# A nanobody against an anti-sigma factor antagonist

## The starting interface

The starting design is a 112-residue nanobody that sits against a mostly helical face of its target, an anti-sigma factor antagonist from Amycolatopsis thermoflava. All structures and changes in binding described here come from prediction, not measurement.

Target: MEGSERQREWPQDVWDVAAVTVEHVDTIVVVTARGDFDLVTVPRLRAALAQALAGEPSPAVLVVDLTEVTFFGAAAMAALLEAGEIGGESTELRLAASEQSQRFLRIGGLDQIFTLYRSLEGALST

Starting nanobody: EVQLVESGGGLVQAGGSLRLSCVASGITFGLELMAWYRQPPGNERDWVATITSRLTGYADSVKGRFTVSRDNAKNTLYLQMNSLEPEDTATYYCWDASYEIWGQGTLVTVSS

Predicted starting complex, target first:
């Protein structure tokens, strides 16, 4: 049974330059982001991350799938760091991101805090 | 034009302390995420610390010895370096994520 709690209109929703969904894949919670994440749109990502981490019990693994993100700015990186702090030792945060996004994340030092994957499949298979 | 200018580097004996500053100028919108890097002589640039409006993060090699902070009124990022070791010898750079720019660097030399 595929998770059906995702709310998704890629790429058909011209009103929505940024979309975030939360779903469960077996025992892993997956937050999927698509589009541009800047100061205006990052609150959606923050809310989804907070929702994912507030589960009871809190998840052992949270995957953030950024592979369909077209822009990922400083505010979005800050949101990921915040999620890592909230998850603490209880939740392993994994990031799936494009090669371009990984370069930006590495400059911010996030590769030394979180494990980066090239694909959602990679992030799920550990 | 947005610029980052580091200062406060110099020669210090092992066990000593230094405080680095990075002043941002030409800013038209807020600084959300900034970082310190260092480049030891003949080596690649290594991540040291990251600061956001809410959090700080540190490389394992500096945890407990270095503290990053900022003064938003002065657009200044700081790195307090304590218990310095010869391995901390490097040119230290600040970086801003919003503008994707680096400063010019300030040299720290830690002697035995």
């Amino acid at each position: 049974m595929e998770g059906s709690e995702r709310q998704r209109e890629w790429p058909q929703d011209v009103w929505d330059v940024a979309a975030v969904t939360v779903e469960h894949v077996d025992t892993i919670v997956v937050v999927t982001a698509r589009g541009d994440f800047d100061l205006v749109t990052v609150p959606r990502l923050r809310a989804a991350l907070a929702q994912a981490l507030a589960g009871e019990p809190s998840p052992a693994v949270l995957v953030v799938d950024l592979t369909e993100v077209t822009f990922f700015g400083a505010a979005a990186m800050a949101a990921l760091l915040e999620a890592g702090e909230i998850g603490g030792e209880s939740t392993e945060l994994r990031l799936a991101a494009s090669e371009q996004s990984q370069r930006f994340l590495r400059i911010g030092g996030l590769d030394q805090i979180f494990t980066l994957y090239r694909s959602l499949e990679g992030a799920l298979s550990t | 034009e947005v610029q980052l200018v580091e200062s406060g580097g110099g020669l210090v004996q092992a066990g000593g302390s230094l405080r680095l500053s990075c002043v941002a100028s030409g800013i038209t919108f807020g600084l959300e995420l900034m970082a310190w890097y260092r480049q030891p002589p003949g080596n690649e640039r290594d991540w040291v610390a990251t600061i956001t409006s809410r959090l700080t993060g540190y490389a394992d090699s500096v945890k407990g010895r270095f503290t990053v902070s900022r003064d938003n009124a002065k657009n200044t990022l700081y790195l307090q370096m304590n218990s310095l070791e010869p391995e901390d010898t490097a040119t230290y750079y600040c970086w801003d994520a919003s503008y994707e720019i680096w400063g010019q660097g300030t040299l720290v030399t830690v002697s035995s």

Residues are numbered sequentially along each chain, not by an antibody scheme. The binder's CDR1 lies on target A74, A75, M77 and A78, while CDR2 reaches target L81, E82 and E85. In CDR3, W95 rests on a largely nonpolar patch around target F104. The framework also takes part: binder Y37 hydrogen-bonds to the backbone of target R106 and I107, and binder W47 covers target G109, Q112 and I113.

Every edit is to the binder. Each mutant is built on and compared with the running best, initially the starting design.

## Around the target's A74 and M77

Does E32S improve recognition of the target? No, predicted recognition is far worse. In CDR1, E32 lies against target A74, A75 and A78, and serine has neither its reach nor its charge. The mutant has no reliable pose, so its contacts are unknown.

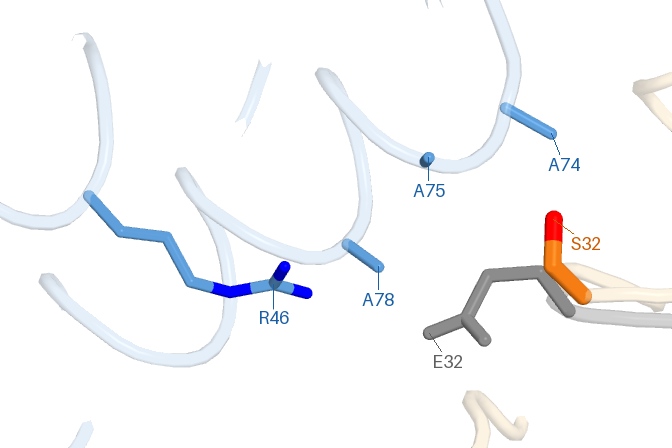
E32S beside target R46, A74, A75 and A78, with the old side chain gray, the new one orange and target residues blue, as in all close-ups. The close-ups each come from a single predicted structure, whose polar contacts are dashed; some don't hold up in repeat predictions, and the text doesn't count them.

If L33I/A59G/W95Y went into the binder, would the complex be more or less stable? Much less stable, by prediction. Binder L33 touches target M77, binder A59 grazes target Q112, and binder W95 spans target M77, F104, I107 and G108. Tyrosine's smaller ring may cover that patch poorly, but with three edits and no dependable pose, the cause is uncertain.

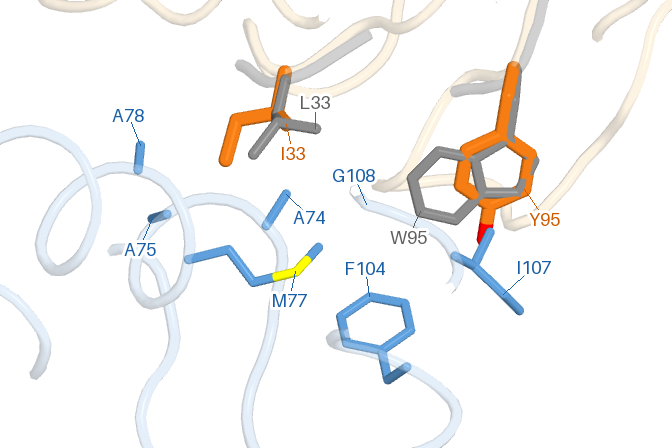
W95Y and L33I, laid onto the earlier pose, near target M77, F104, I107 and G108.

How does R54A/W95L/S98R bind compared with the running best? It is predicted to bind far more weakly, and cannot be placed with confidence. The edits remove binder R54's salt bridge to target E82, shrink the tryptophan, and put a bulky cation where binder S98 brushes target A74. Their effects cannot be separated.

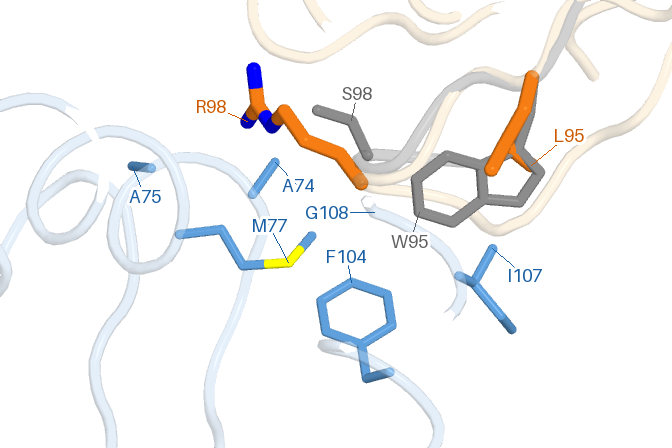
W95L and S98R, laid onto the earlier pose, near target A74, M77, F104 and I107.

## Along CDR2

Would S53R be expected to raise or lower binding? Lower it, most likely. Binder S53 has no lasting contact with the target and the mutant's pose is uncertain, so contacts do not explain the loss.

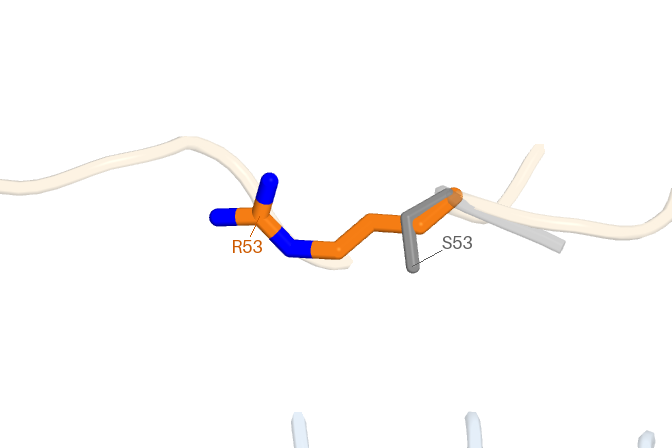
S53R, with no target residue close enough to be drawn.

Does S53R/T56S/S98D improve recognition? Yes, predicted recognition improves, and this becomes the running best. Binder positions 53 and 56 make no steady contact before or after, D98 in CDR3 skims target A74 as serine did, and binder E32 leaves target A78. None of this explains the gain. Since S53R alone fares worse, one or both companion edits probably help.

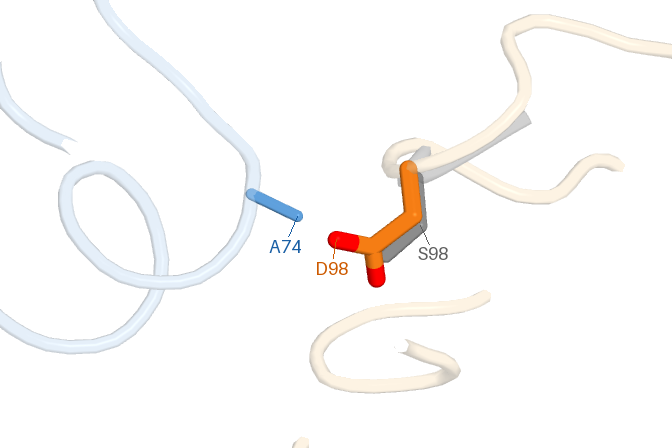
S98D beside target A74.

Would G57A make the complex more or less stable? The complex is predicted to be much more stable, and the edit is carried forward. Glycine has no steady contact, whereas alanine just reaches target I113. That light nonpolar touch seems small for so large a gain, so alanine may also help by restricting the backbone of CDR2.

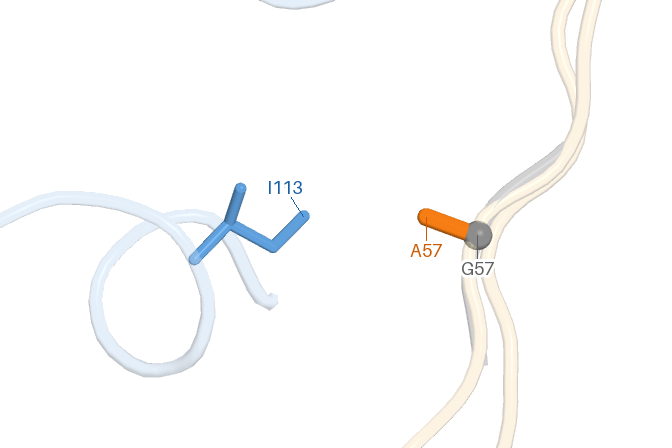
G57A beside target I113.

How does L55Y bind compared with the running best? More weakly, the prediction says. Leucine rests on target L81, E82 and E85, but tyrosine keeps only the glutamates. Binder T50 and T52 gain target L81, and T52 hydrogen-bonds to target E82, while binder R54 stops packing against it. The ring may be too bulky for this spot.

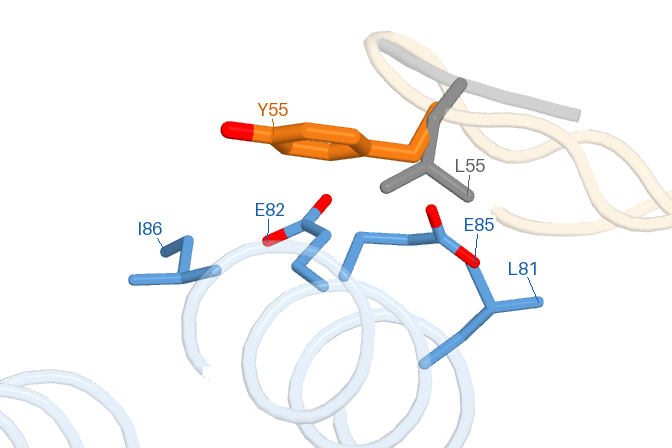
L55Y beside target L81, E82, E85 and I86.

Should R54E raise or lower binding? Neither; predicted binding is about the same, and the running best keeps arginine. Glutamate still lies against target E82 without the salt bridge, and binder W95 loses target G108. Arginine also sits near the like-charged target R46, so relief from that repulsion may offset the lost attraction.

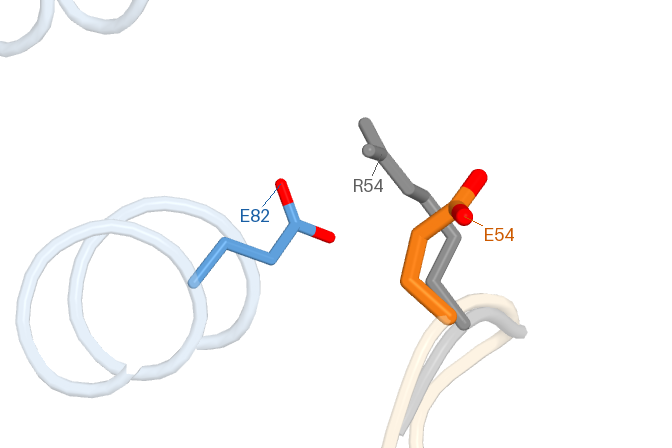
R54E beside target E82.

## From CDR1 to the F104 patch

Does E32K improve recognition? No, it is predicted to worsen sharply. Lysine touches target L39 in place of A74 and A75, and binder A97 loses target F104. Length alone evidently cannot replace glutamate, which suggests that its charge or shape matters.

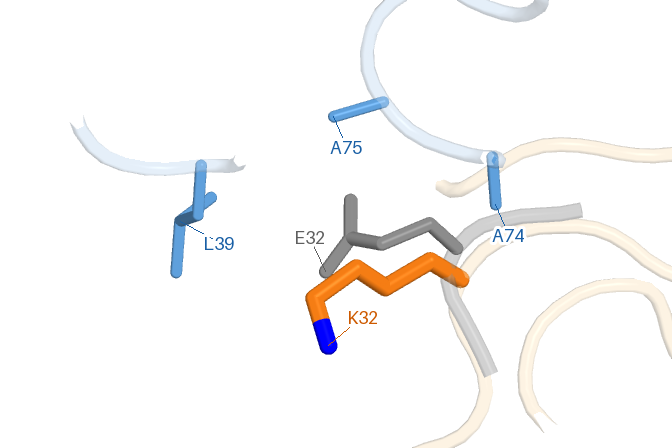
E32K beside target L39, A74 and A75.

With T50K, would the complex be more or less stable? Far less stable in the model, with no trustworthy pose. At the base of CDR2, T50 hydrogen-bonds to the backbone of target G108. A small hydroxyl-bearing residue suits so close an approach, and a long, charged lysine probably finds no room.

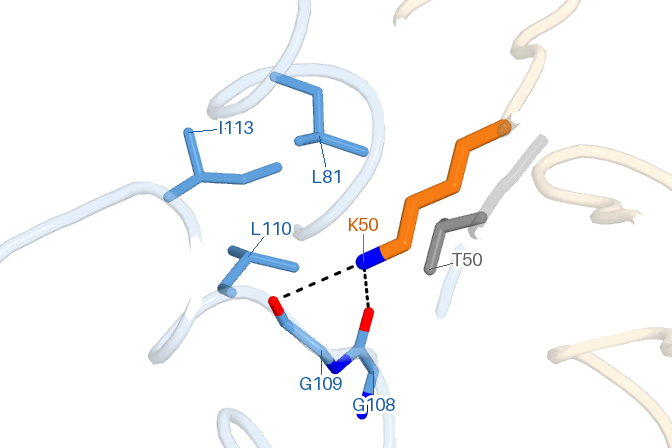
T50K among target L81, G108, G109, L110 and I113.

How does W95S bind compared with the running best? It is expected to bind more weakly. Serine stays on target I107 and hydrogen-bonds to its backbone, but gives up target F104 and G108. Binder A97 and E100 also lose target F104. Binder L33 now reaches target G108, and binder Y37 bonds to the backbone of target G109, yet these additions apparently cannot replace a broad ring on a nonpolar surface.

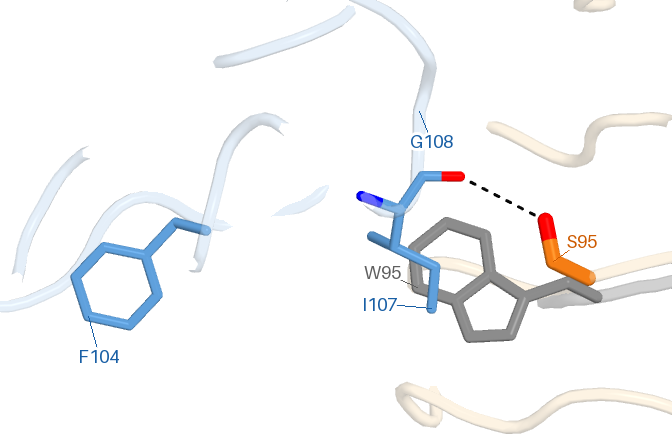
W95S beside target F104, I107 and G108.

Would L33F/A97Q/E100H raise or lower binding? Lower it greatly, by prediction. Binder F33 spreads beyond target M77 to A74, A78, G108 and L110. Binder Q97 keeps target A74 but trades F104 for M77, while binder H100 stays on target F104. Meanwhile, binder W95 loses target F104 and G108, and binder E32 loses target A75. The larger side chains may crowd out established contacts, though no single edit can be blamed.

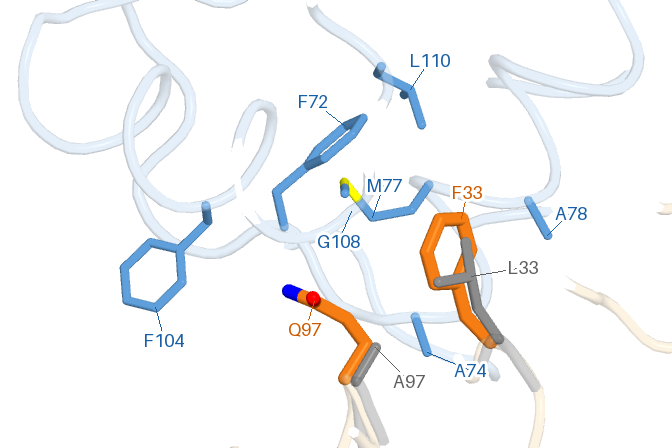
L33F and A97Q among target A74, M77, A78, F104, G108 and L110.

## The helix from A74 to E85

Does L55V improve recognition? Yes, the prediction improves, and this is the new running best. Valine keeps all of leucine's partners, target L81, E82 and E85, while binder T52 gains target L81 and a hydrogen bond to target E82. L55Y brings the same T52 contacts, so the advantage may lie in a compact side chain that allows them without giving up other packing.

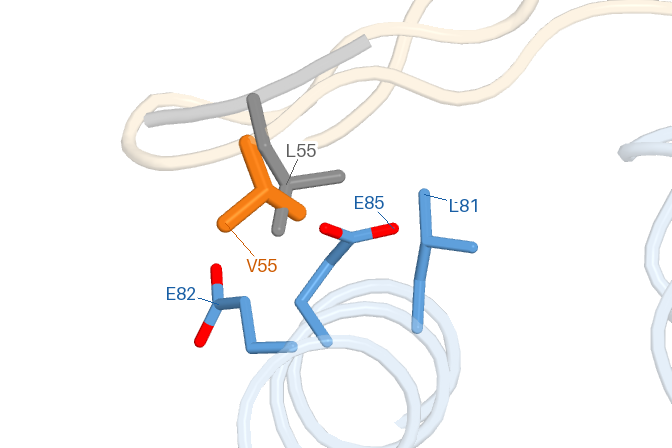
L55V beside target L81, E82 and E85.

If T50S/V55K/D98V went in, would the complex be more or less stable? Less stable, as modelled. Binder S50 keeps the bond to target G108 and binder K55 stays by target E82 and E85, but both lose target L81. Binder V98 only grazes target A74, which aspartate now packs against. In CDR3, W95 loses target M77 and A97 loses target F104. Despite new contacts from binder T52, R54 and A57, reduced nonpolar packing plausibly accounts for the combined loss.

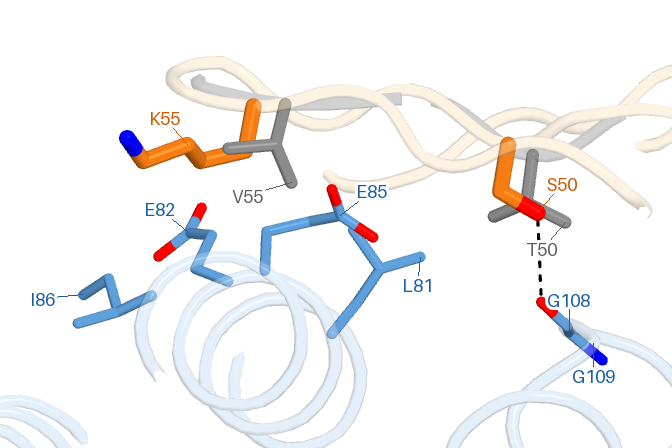
V55K and T50S near target L81, E82, E85 and G108.

How does E32P bind compared with the running best? Its predicted binding is weaker. Glutamate now spans target L39, A74 and A75, whereas proline reaches only A74. Binder A97 also loses target F104, and binder D98 loses target A74. Like serine and lysine, proline seems unable to reproduce the fit of a long acidic side chain.

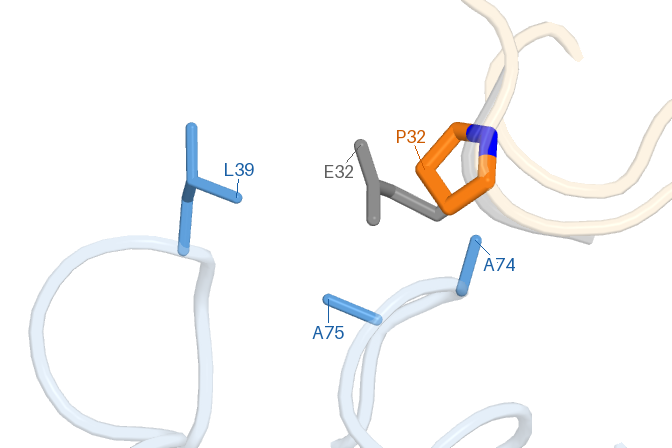
E32P beside target L39, A74 and A75.

Is T52N expected to raise or lower binding? Lower it, and by a wide margin. Asparagine keeps threonine's contacts with target A78 and L81 and its hydrogen bond to E82, and adds a bond to the A78 backbone. However, binder R54 no longer packs on target E82, and binder A97 loses target F104. Burying a larger polar group may cost more than the extra bond returns.

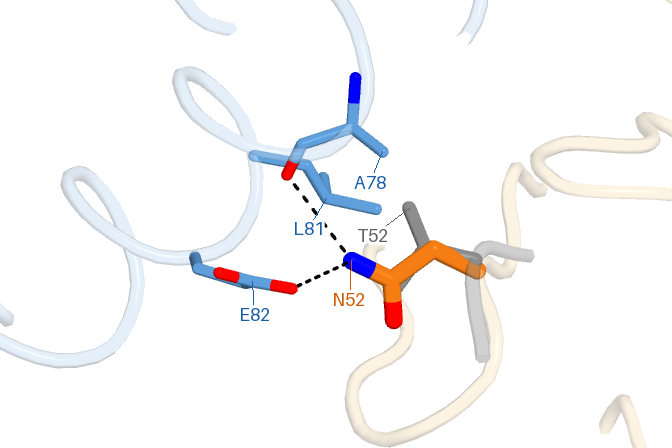
T52N beside target A78, L81 and E82.

Does V55H improve recognition? No, predicted recognition is much worse. Histidine retains target L81, E82 and E85 and adds a hydrogen bond to E85, while binder R54 loses its packing on target E82, as with L55Y. Contacts alone do not explain so large a drop, but a ring again seems a poor fit here.

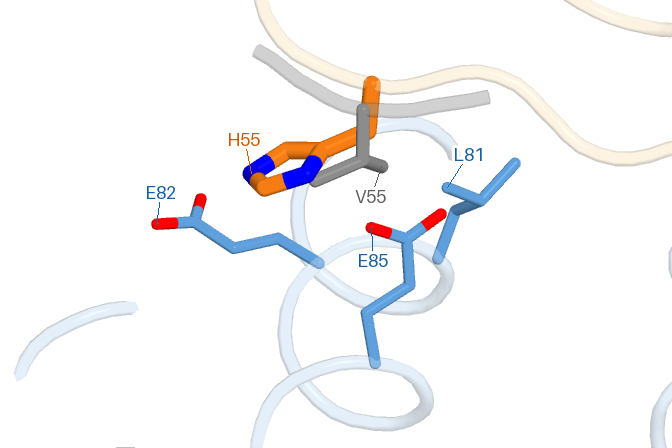
V55H beside target L81, E82 and E85.

## The whole complex

The best design overall carries S53R/L55V/T56S/G57A/S98D. It has a confidently modelled interface and is predicted to bind far better than the start.

Final nanobody: EVQLVESGGGLVQAGGSLRLSCVASGITFGLELMAWYRQPPGNERDWVATITRRVSAYADSVKGRFTVSRDNAKNTLYLQMNSLEPEDTATYYCWDADYEIWGQGTLVTVSS

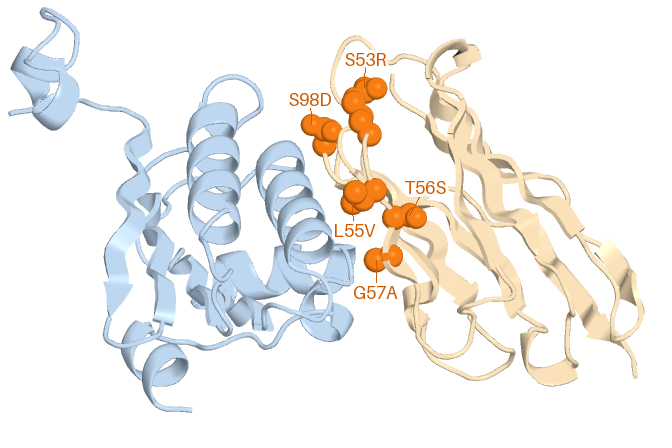
The final complex, with the target pale blue, the binder pale orange and the side chains that differ from the start as orange spheres.

## What the target wants

The predictions favor compact CDR2 side chains around target L81: threonine at binder positions 50 and 52, valine at 55 and alanine at 57. The threonines also hydrogen-bond to target G108 and E82, respectively, and the alanine reaches target I113. The salt bridge from binder R54 appears dispensable.

Elsewhere, they favor glutamate at binder position 32, against target L39, A74 and A75, and tryptophan at 95, over target M77, F104 and I107. Binder L33 and A97 flank this patch and change only in unfavorable combinations. Framework Y37 and W47 hold their places at the interface, though no mutant tests them.

The predictions argue against lysine at binder position 50, asparagine at 52, rings at 55, serine at 95, and serine, lysine or proline at 32. On this surface, an extra hydrogen bond seems a poor trade for a close nonpolar fit.